Swaps in a two-helix minibinder against an Hsp90 ATPase activator homologue 1/2-like domain

The target is the Activator of Hsp90 ATPase homologue 1/2-like C-terminal domain-containing protein, shown here as a sequence that may be one domain of it.

Target sequence: MKDFKKYFIIPATPDEVYLALTTEITARLWTGDEASIDPVEGGEFSMWDGAIIGKFISLEPGKKIVQQWYFGEQEEPSIVTLKLHEHKKGTSLEVNHLHIPDEAFDDIAEGWTNPYMASLIEFYEED
Starting binder sequence, the first current lead: NKDEEREEELEKLLKKLERALDLQEEMIEEFVEDLGKAEDDEDAEKIIENYEDLDEFFLDKIDRLKKRIEEVKRQQ

Predicted starting complex, target first:
């Protein structure tokens, strides 16, 4: 199992980014794909038509989201922590993804940049 | 050719706008249904608060798309 950590600058406020990440109807809009999100502790989510599935572990509006991502059989739960901080260009979004299965690591690490954060950034770009 | 590139970008933007408007309509229908089930003014106020942020989210994106579409139309 491997860990991934990266920061992304999103050109939107932390409250806007939090809403985009936690609401089913907004996720359908910014991803352009099917999504289902139940934004409560233990609530499940699916994004990109089931390419990413999991559940929320904890939610701190505008500040922090903790999720478990599902990868079939797992020895340790795969845990994503998303932290949102104000930045002069919008939001500094910290991704800390623990316990990624070795066979999935390269796909997940690339997938955080593209399509995940690229879609979110493109959604807010002004040109 | 520049005219073809402009028309392709315009078609892409119009499809994004159509999707945003369809999803906004779904959000509004859910809001009206929830509001219609409100038992008193306090319940209604909570429902309005829940949809306020969503309303701003969609209006902001729709406004940006409309402005971008008008900008592309004026580039000829």
């Amino acid at each position: 199992m491997k860990d991934f950590k990266k920061y992304f600058i999103i050109p939107a406020t932390p409250d806007e980014v939090y809403l985009a990440l936690t609401t089913e109807i907004t996720a359908r809009l910014w991803t352009g794909d099917e999504a289902s999100i139940d934004p409560v502790e233990g609530g499940e989510f699916s994004m990109w038509d089931g390419a990413i599935i999991g559940k929320f572990i904890s939610l701190e509006p505008g500040k922090k989201i903790v999720q478990q991502w599902y990868f079939g059989e797992q020895e340790e739960p795969s845990i994503v922590t998303l932290k949102l901080h104000e930045h002069k260009k919008g939001t500094s979004l910290e991704v800390n993804h623990l316990h990624i299965p070795d066979e999935a690591f390269d796909d997940i690490a690339e997938g955080w940049t593209n399509p995940y954060m690229a879609s979110l950034i493109e959604f807010y770009e002004e040109d | 050719n520049k005219d073809e590139e402009r028309e392709e970008e315009l078609e892409k933007l119009l499809k994004k706008l159509e999707r945003a408007l369809d999803l906004q309509e779904e959000m509004i229908e859910e809001f009206v249904e929830d509001l219609g089930k409100a038992e008193d003014d306090e319940d209604a106020e909570k429902i309005i608060e829940n949809y306020e942020d969503l309303d701003e989210f969609f209006l902001d994106k729709i406004d940006r798309l409309k402005k971008r579409i008008e900008e592309v139309k004026r580039q000829q």

Every structure and every binding effect described here is computed, and none has been measured in a laboratory.

1. Answer with up, down, or flat: how does swapping phenylalanine 58 to valine in the binder affect binding, compared with the starting design? Prediction: Down, and by a large margin. The starting design stays the current lead. Phe58 sits on the binder's helix 2, where its ring lies against the target's Ile25 and Leu29. With valine there, the model no longer settles on a trusted docked arrangement, so there are no new contacts to read. A likely reason is size: valine is also nonpolar, but it is much smaller than phenylalanine and probably covers too little of this greasy surface.

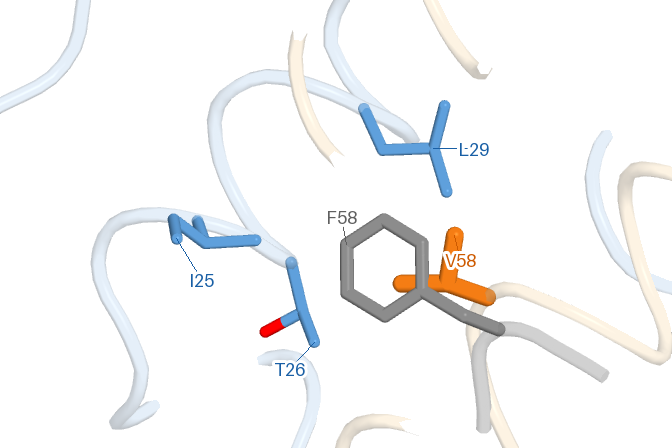
Phenylalanine 58 to valine, with the old side chain in gray, the new one in orange, and the target's Ile25, Thr26 and Leu29 in blue. Only one of the repeated predictions is pictured each time, with dashes for its possible hydrogen bonds; a bond that most other predictions lack is treated as absent in the text.

2. What would you expect if leucine 54 to phenylalanine were applied to the current lead and then tested against the target? Prediction: Expect much weaker binding. The swap is not kept. Leu54, on the binder's helix 2, touches the target's Leu19, Thr23 and Ile25. The phenylalanine version gives no dependable docked arrangement, so its own contacts are unknown. Both side chains are nonpolar, so polarity is not the obvious problem. The bulkier aromatic ring may simply be too large for the space that leucine fills.

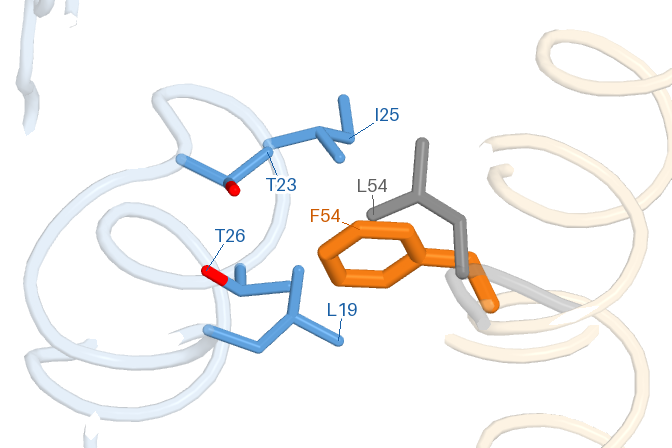
Leucine 54 to phenylalanine, laid onto the earlier design's pose, with the target's Leu19, Thr23, Ile25 and Thr26.

3. Does combining leucine 23 to aspartate, glutamate 26 to serine and lysine 61 to valine strengthen the binding of the binder to the target? Prediction: No, binding gets far weaker, and the current lead is unchanged. In that lead, Leu23 on helix 1 rests on the target's Ile25, Arg28 and Leu29. Glu26, one helical turn along, touches Ile25 and forms a salt bridge with Arg28. Lys61 on helix 2 lies against Phe123 and hydrogen-bonds to its backbone. The triple variant has no reliable docked arrangement. The swaps put a charge where a nonpolar side chain was and remove two charged ones, which plausibly hurts, but nothing here shows how the damage divides among the three.

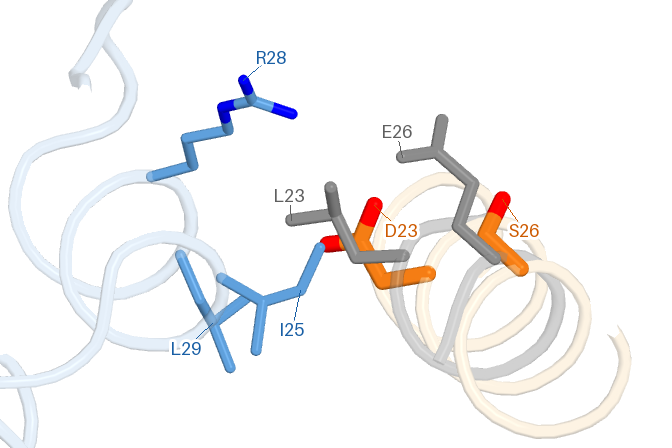
Leucine 23 to aspartate and glutamate 26 to serine, laid onto the earlier design's pose, with the target's Ile25, Arg28 and Leu29.

4. Which better describes the phenylalanine 58 to tryptophan variant: a stronger binder than the current lead, or a weaker one? Prediction: A weaker one, by a wide margin, so the lead stands. This is the same helix 2 position as in the first design, facing the target's Ile25 and Leu29. Tryptophan keeps the aromatic character and adds bulk, yet the model again finds no docked arrangement it can trust. Since the smaller valine also does badly here, the site probably has limited tolerance for a change of size in either direction.

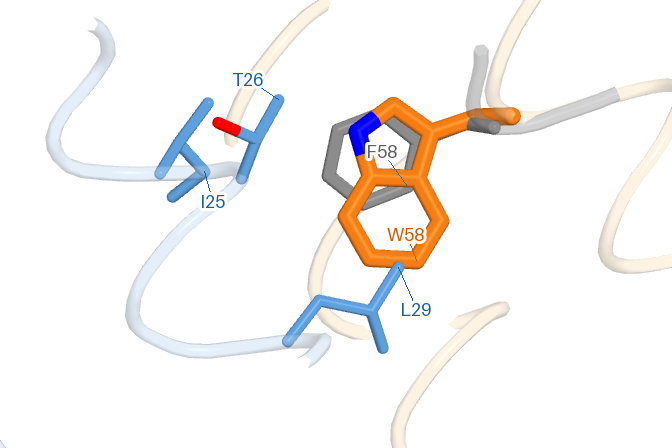
Phenylalanine 58 to tryptophan, laid onto the earlier design's pose, with the target's Ile25, Thr26 and Leu29.

5. I only have budget for variants that improve binding. Does phenylalanine 57 to leucine qualify? Prediction: It doesn't; binding is flat, and the current lead is kept. Phe57 is next door to Phe58 on helix 2, but it meets a different set of target residues: Ala20, Thr26, Leu29 and Phe123. Leucine holds on to Thr26 and Phe123 and gives up the other two. It is smaller and not aromatic, but still nonpolar, and that may be enough to hold binding level here.

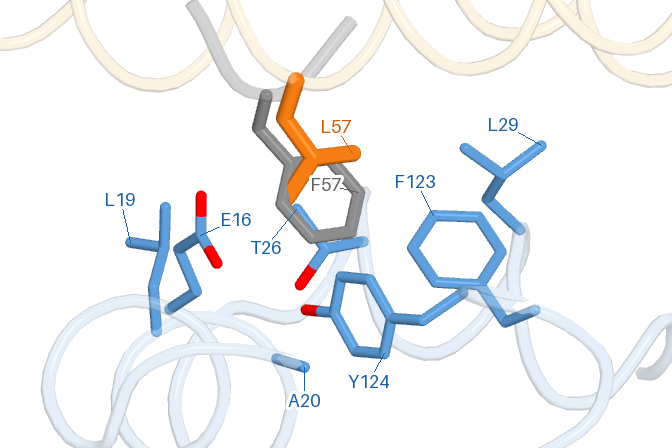
Phenylalanine 57 to leucine, with nearby target residues including Ala20, Thr26, Leu29 and Phe123.

6. Can you tell me whether phenylalanine 57 to isoleucine improves or worsens binding to the target? Prediction: Neither; it looks neutral, and the lead does not change. Isoleucine keeps the contacts with the target's Thr26 and Phe123, loses those with Ala20 and Leu29, and picks up Leu19. Nearby, the binder's Lys61 loses its hydrogen bond to the backbone of Phe123, apparently at no overall cost. As with leucine, a mid-sized nonpolar side chain seems to be an acceptable stand-in for the ring.

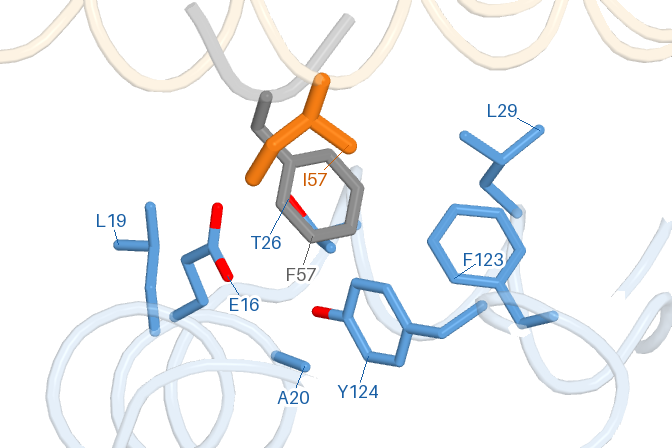
Phenylalanine 57 to isoleucine, with nearby target residues including Leu19, Thr26, Leu29 and Phe123.

7. Answer with up, down, or flat: how does the leucine 54 to methionine variant affect binding? Prediction: Flat. The current lead remains in place. Leu54 touches the target's Leu19, Thr23 and Ile25, whereas methionine keeps only Thr23. Elsewhere on the binder, Arg68 gains a hydrogen bond to the backbone of the target's Asp127, which may offset part of the loss. Methionine is nonpolar and close to leucine in bulk, so it is a gentler change than the phenylalanine tried earlier at this position.

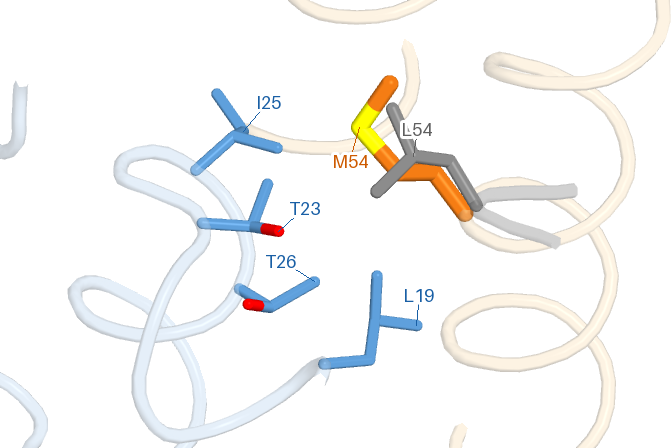
Leucine 54 to methionine, with the target's Leu19, Thr23, Ile25 and Thr26.

8. What would you expect if arginine 19 to tyrosine were applied to the current lead and then tested against the target? Prediction: Expect much stronger binding. This design becomes the current lead. Arg19, on helix 1, hydrogen-bonds to the backbone of the target's Arg28 and lies against Gly32. Tyrosine keeps both interactions and adds contact with the side chains of Arg28 and Leu29. The gain probably comes from an aromatic ring that covers more of the surface while its hydroxyl still allows a hydrogen bond. Replacing arginine also takes a positive charge away from the target's own Arg28.

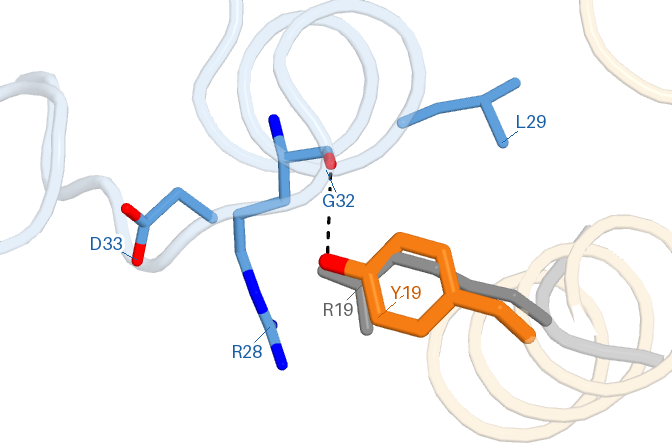
Arginine 19 to tyrosine, with the target's Arg28, Leu29, Gly32 and Asp33.

9. Does aspartate 41 to lysine strengthen the binding of the new lead to the target? Prediction: No, binding stays about the same, and the tyrosine 19 design remains the lead. Residue 41 is near the start of helix 2 and has no steady contact with the target, either as aspartate or as lysine. The swap reverses a charge, but with no target residue close by, that charge has little to act on.

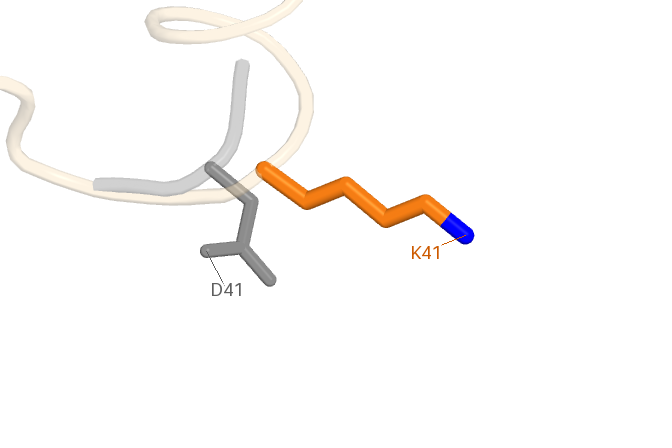
Aspartate 41 to lysine, where no target residue is close enough to be drawn.

10. Which better describes the leucine 23 to methionine variant: a stronger binder than the current lead, or a weaker one? Prediction: A weaker one, and by a lot. The lead keeps its leucine. Leu23 touches the target's Ile25, Arg28 and Leu29. Methionine retains the first two and loses Leu29, while the binder's Glu26 and Met27 both gain contact with Ile25. Methionine is nonpolar but more flexible than leucine, so it may hold this spot less firmly. The contacts alone do not account for so large a drop.

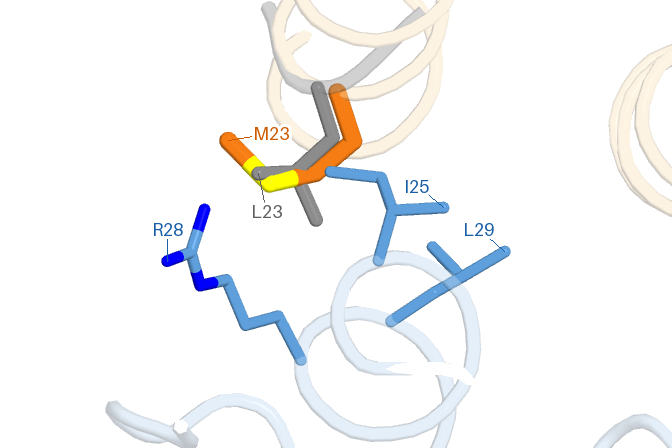
Leucine 23 to methionine, with the target's Ile25, Arg28 and Leu29.

11. I only have budget for variants that improve binding. Does lysine 61 to glycine qualify? Prediction: It qualifies; binding goes up, and this design becomes the current lead. Lys61 on helix 2 lies against the target's Leu29 and Phe123 and hydrogen-bonds to the backbone of Phe123. Glycine has no side chain to do any of this and makes only slight contact with Phe123. In exchange, the binder's Lys16 forms a salt bridge with Glu122, and Arg64 settles against Tyr124 and Glu126. Removing the long lysine may give these neighbors room, though that is an inference, and glycine often makes a helix less stable.

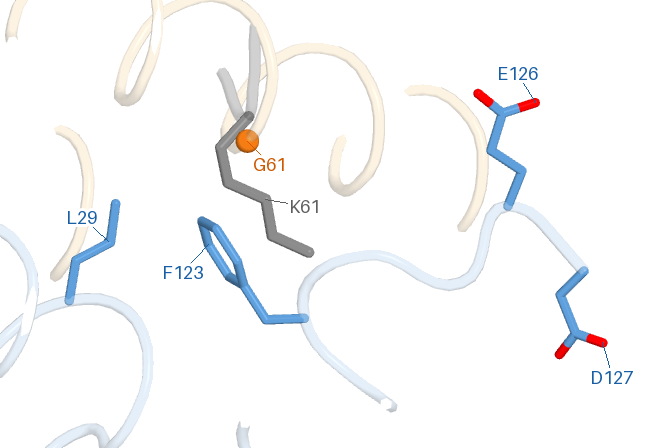
Lysine 61 to glycine, with the target's Leu29, Phe123, Glu126 and Asp127.

12. Can you tell me whether combining glutamate 9 to arginine, glutamate 30 to methionine and asparagine 50 to histidine improves or worsens binding to the target? Prediction: Improves it. All three swaps are carried into the new current lead. None of the original residues has a steady contact with the target. Afterward, Met30 on helix 1 touches Ile25, His50 on helix 2 makes slight contact with Leu19 and Thr23, and Arg9 on helix 1 still reaches nothing. Nonpolar methionine suits nonpolar Ile25 better than a charged glutamate does, so it is a reasonable candidate for the gain, but the three are never tested apart.

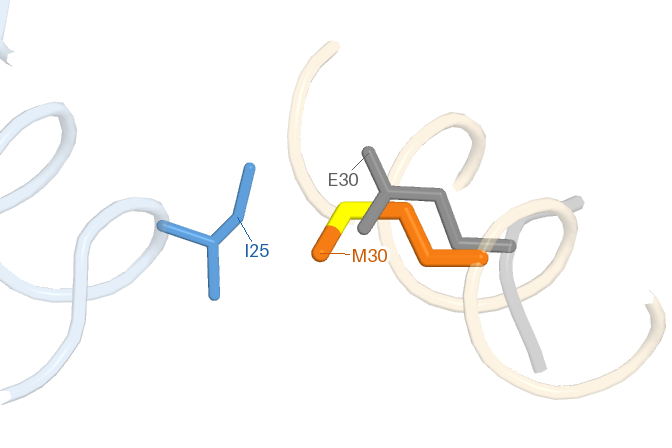
Glutamate 30 to methionine, with the target's Ile25.

13. Answer with up, down, or flat: how does the variant combining leucine 54 to tryptophan, phenylalanine 57 to methionine and arginine 68 to lysine affect binding? Prediction: Down. The current lead stays as it is. Trp54 touches the same target residues as Leu54: Leu19, Thr23 and Ile25. Met57 keeps Ala20, Thr26 and Phe123 but loses Leu19 and Leu29. Lys68 does more than Arg68, with hydrogen bonds to the backbone of Glu122 and Glu125 and contact with Asp127. Meanwhile Met30 lets go of Ile25. The lost nonpolar contacts may outweigh the new polar ones, but no single swap can be blamed.

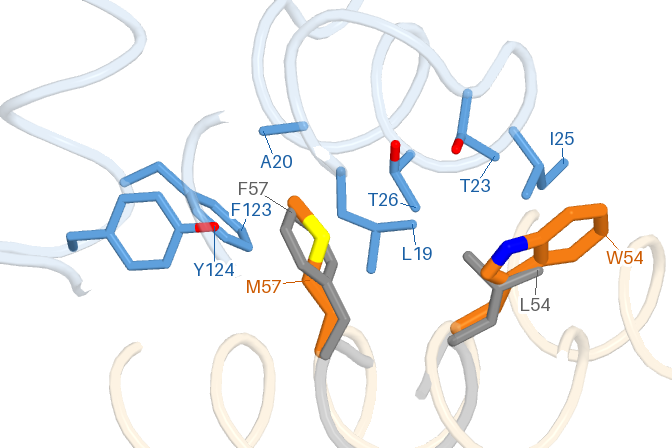
Leucine 54 to tryptophan and phenylalanine 57 to methionine, with nearby target residues including Leu19, Thr23, Ile25, Thr26 and Phe123.

14. What would you expect if glutamate 8 to arginine, alanine 44 to proline and phenylalanine 57 to isoleucine were applied together to the current lead and then tested against the target? Prediction: Expect weaker binding. The lead is unchanged. Residues 8 and 44 have no steady contact with the target before or after. Ile57 keeps Leu19, Thr26 and Phe123 and loses Ala20 and Leu29. Leu54 also loses Ile25, while Arg68 gains a salt bridge with Asp127. Isoleucine 57 alone looks neutral in an earlier lead, so the partners or the combination may matter; proline, for one, can disturb a helix. The contacts do not settle it.

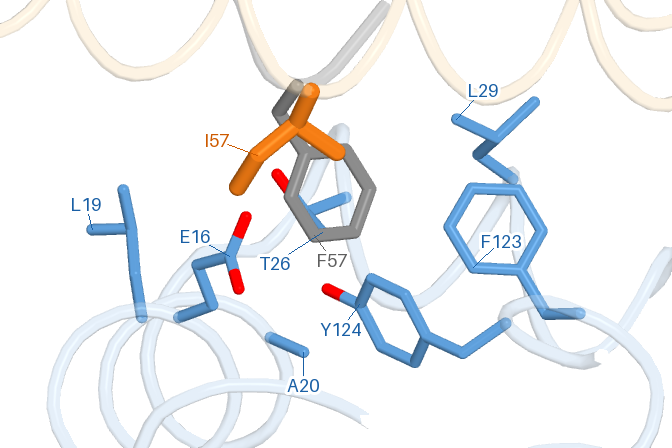
Phenylalanine 57 to isoleucine, with nearby target residues including Leu19, Ala20, Thr26, Leu29 and Phe123.

15. Does phenylalanine 58 to leucine strengthen the binding of the binder to the target? Prediction: No, binding gets far weaker, and Phe58 stays in the lead. Leucine still touches the target's Ile25 and Leu29, the same pair as phenylalanine, though Met30 loses its contact with Ile25. The list of contacts therefore explains only part of the drop. Leucine is smaller and has no ring, so it probably fills the site less well even while touching the same residues.

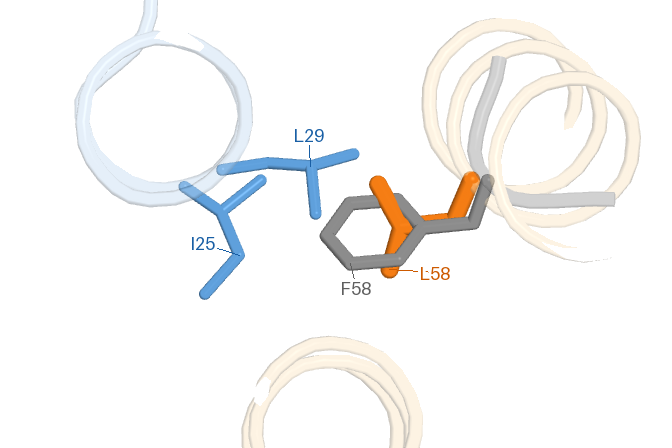
Phenylalanine 58 to leucine, with the target's Ile25 and Leu29.

16. Which better describes the arginine 64 to methionine variant: a stronger binder than the current lead, or a weaker one? Prediction: A weaker one, by a large margin, so the swap is dropped. Arg64 on helix 2 hydrogen-bonds to the backbone of the target's Phe123 and lies against Tyr124. Methionine loses both and rests instead on Glu125 and Glu126. The binder's Glu56 also ends up near the target's Glu16, a pairing of like charges. Methionine's uncharged side chain cannot replace arginine's hydrogen bond, and it offers nothing to balance the acidic residues around it.

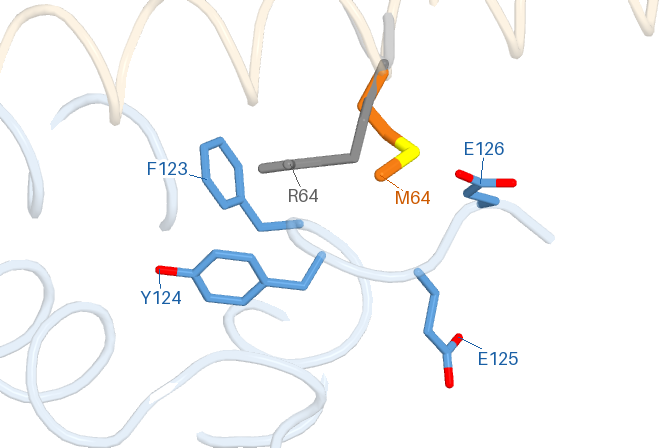
Arginine 64 to methionine, with the target's Phe123, Tyr124, Glu125 and Glu126.

The best design overall is the lead from design 12. It differs from the start by arginine 9, tyrosine 19, methionine 30, histidine 50 and glycine 61, and its predicted binding is far stronger.

Final binder sequence: NKDEEREERLEKLLKKLEYALDLQEEMIEMFVEDLGKAEDDEDAEKIIEHYEDLDEFFLDGIDRLKKRIEEVKRQQ

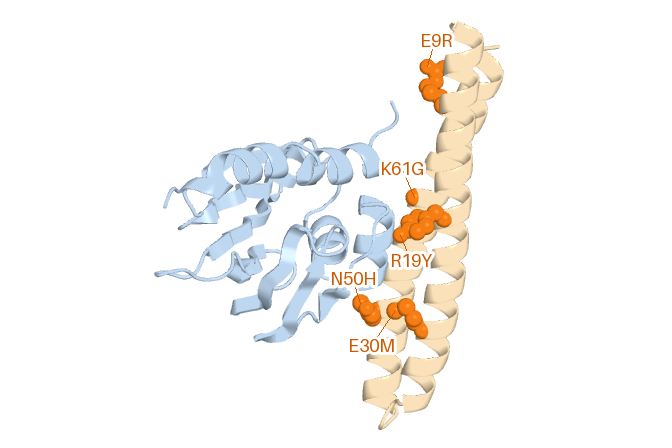
The whole final complex, with the target in pale blue, the binder in pale orange, and the side chains that differ from the start as orange spheres.

What does this target want from a binder? The predictions favor a nonpolar core built around the target's Ile25 and Leu29. Phenylalanine at binder position 58 is the firmest requirement, since valine, leucine and tryptophan each cost a great deal there. Leucine at 23 also looks demanding: even methionine is much worse. Position 54 favors leucine or methionine over phenylalanine, and tryptophan appears only within a losing combination. Position 57 is more forgiving, as leucine and isoleucine each hold level when tried alone.

Around that core, the predictions favor tyrosine at 19, beside the target's Arg28 and Gly32, and arginine at 64, which reaches the backbone of Phe123 near an acidic stretch. Glycine at 61 does better than lysine. Methionine at 30 is promising but unproven on its own, as is the value of Glu26 opposite Arg28. What to avoid is a change of size at 58, an uncharged side chain in place of Arg64, and effort spent on position 41, which touches nothing.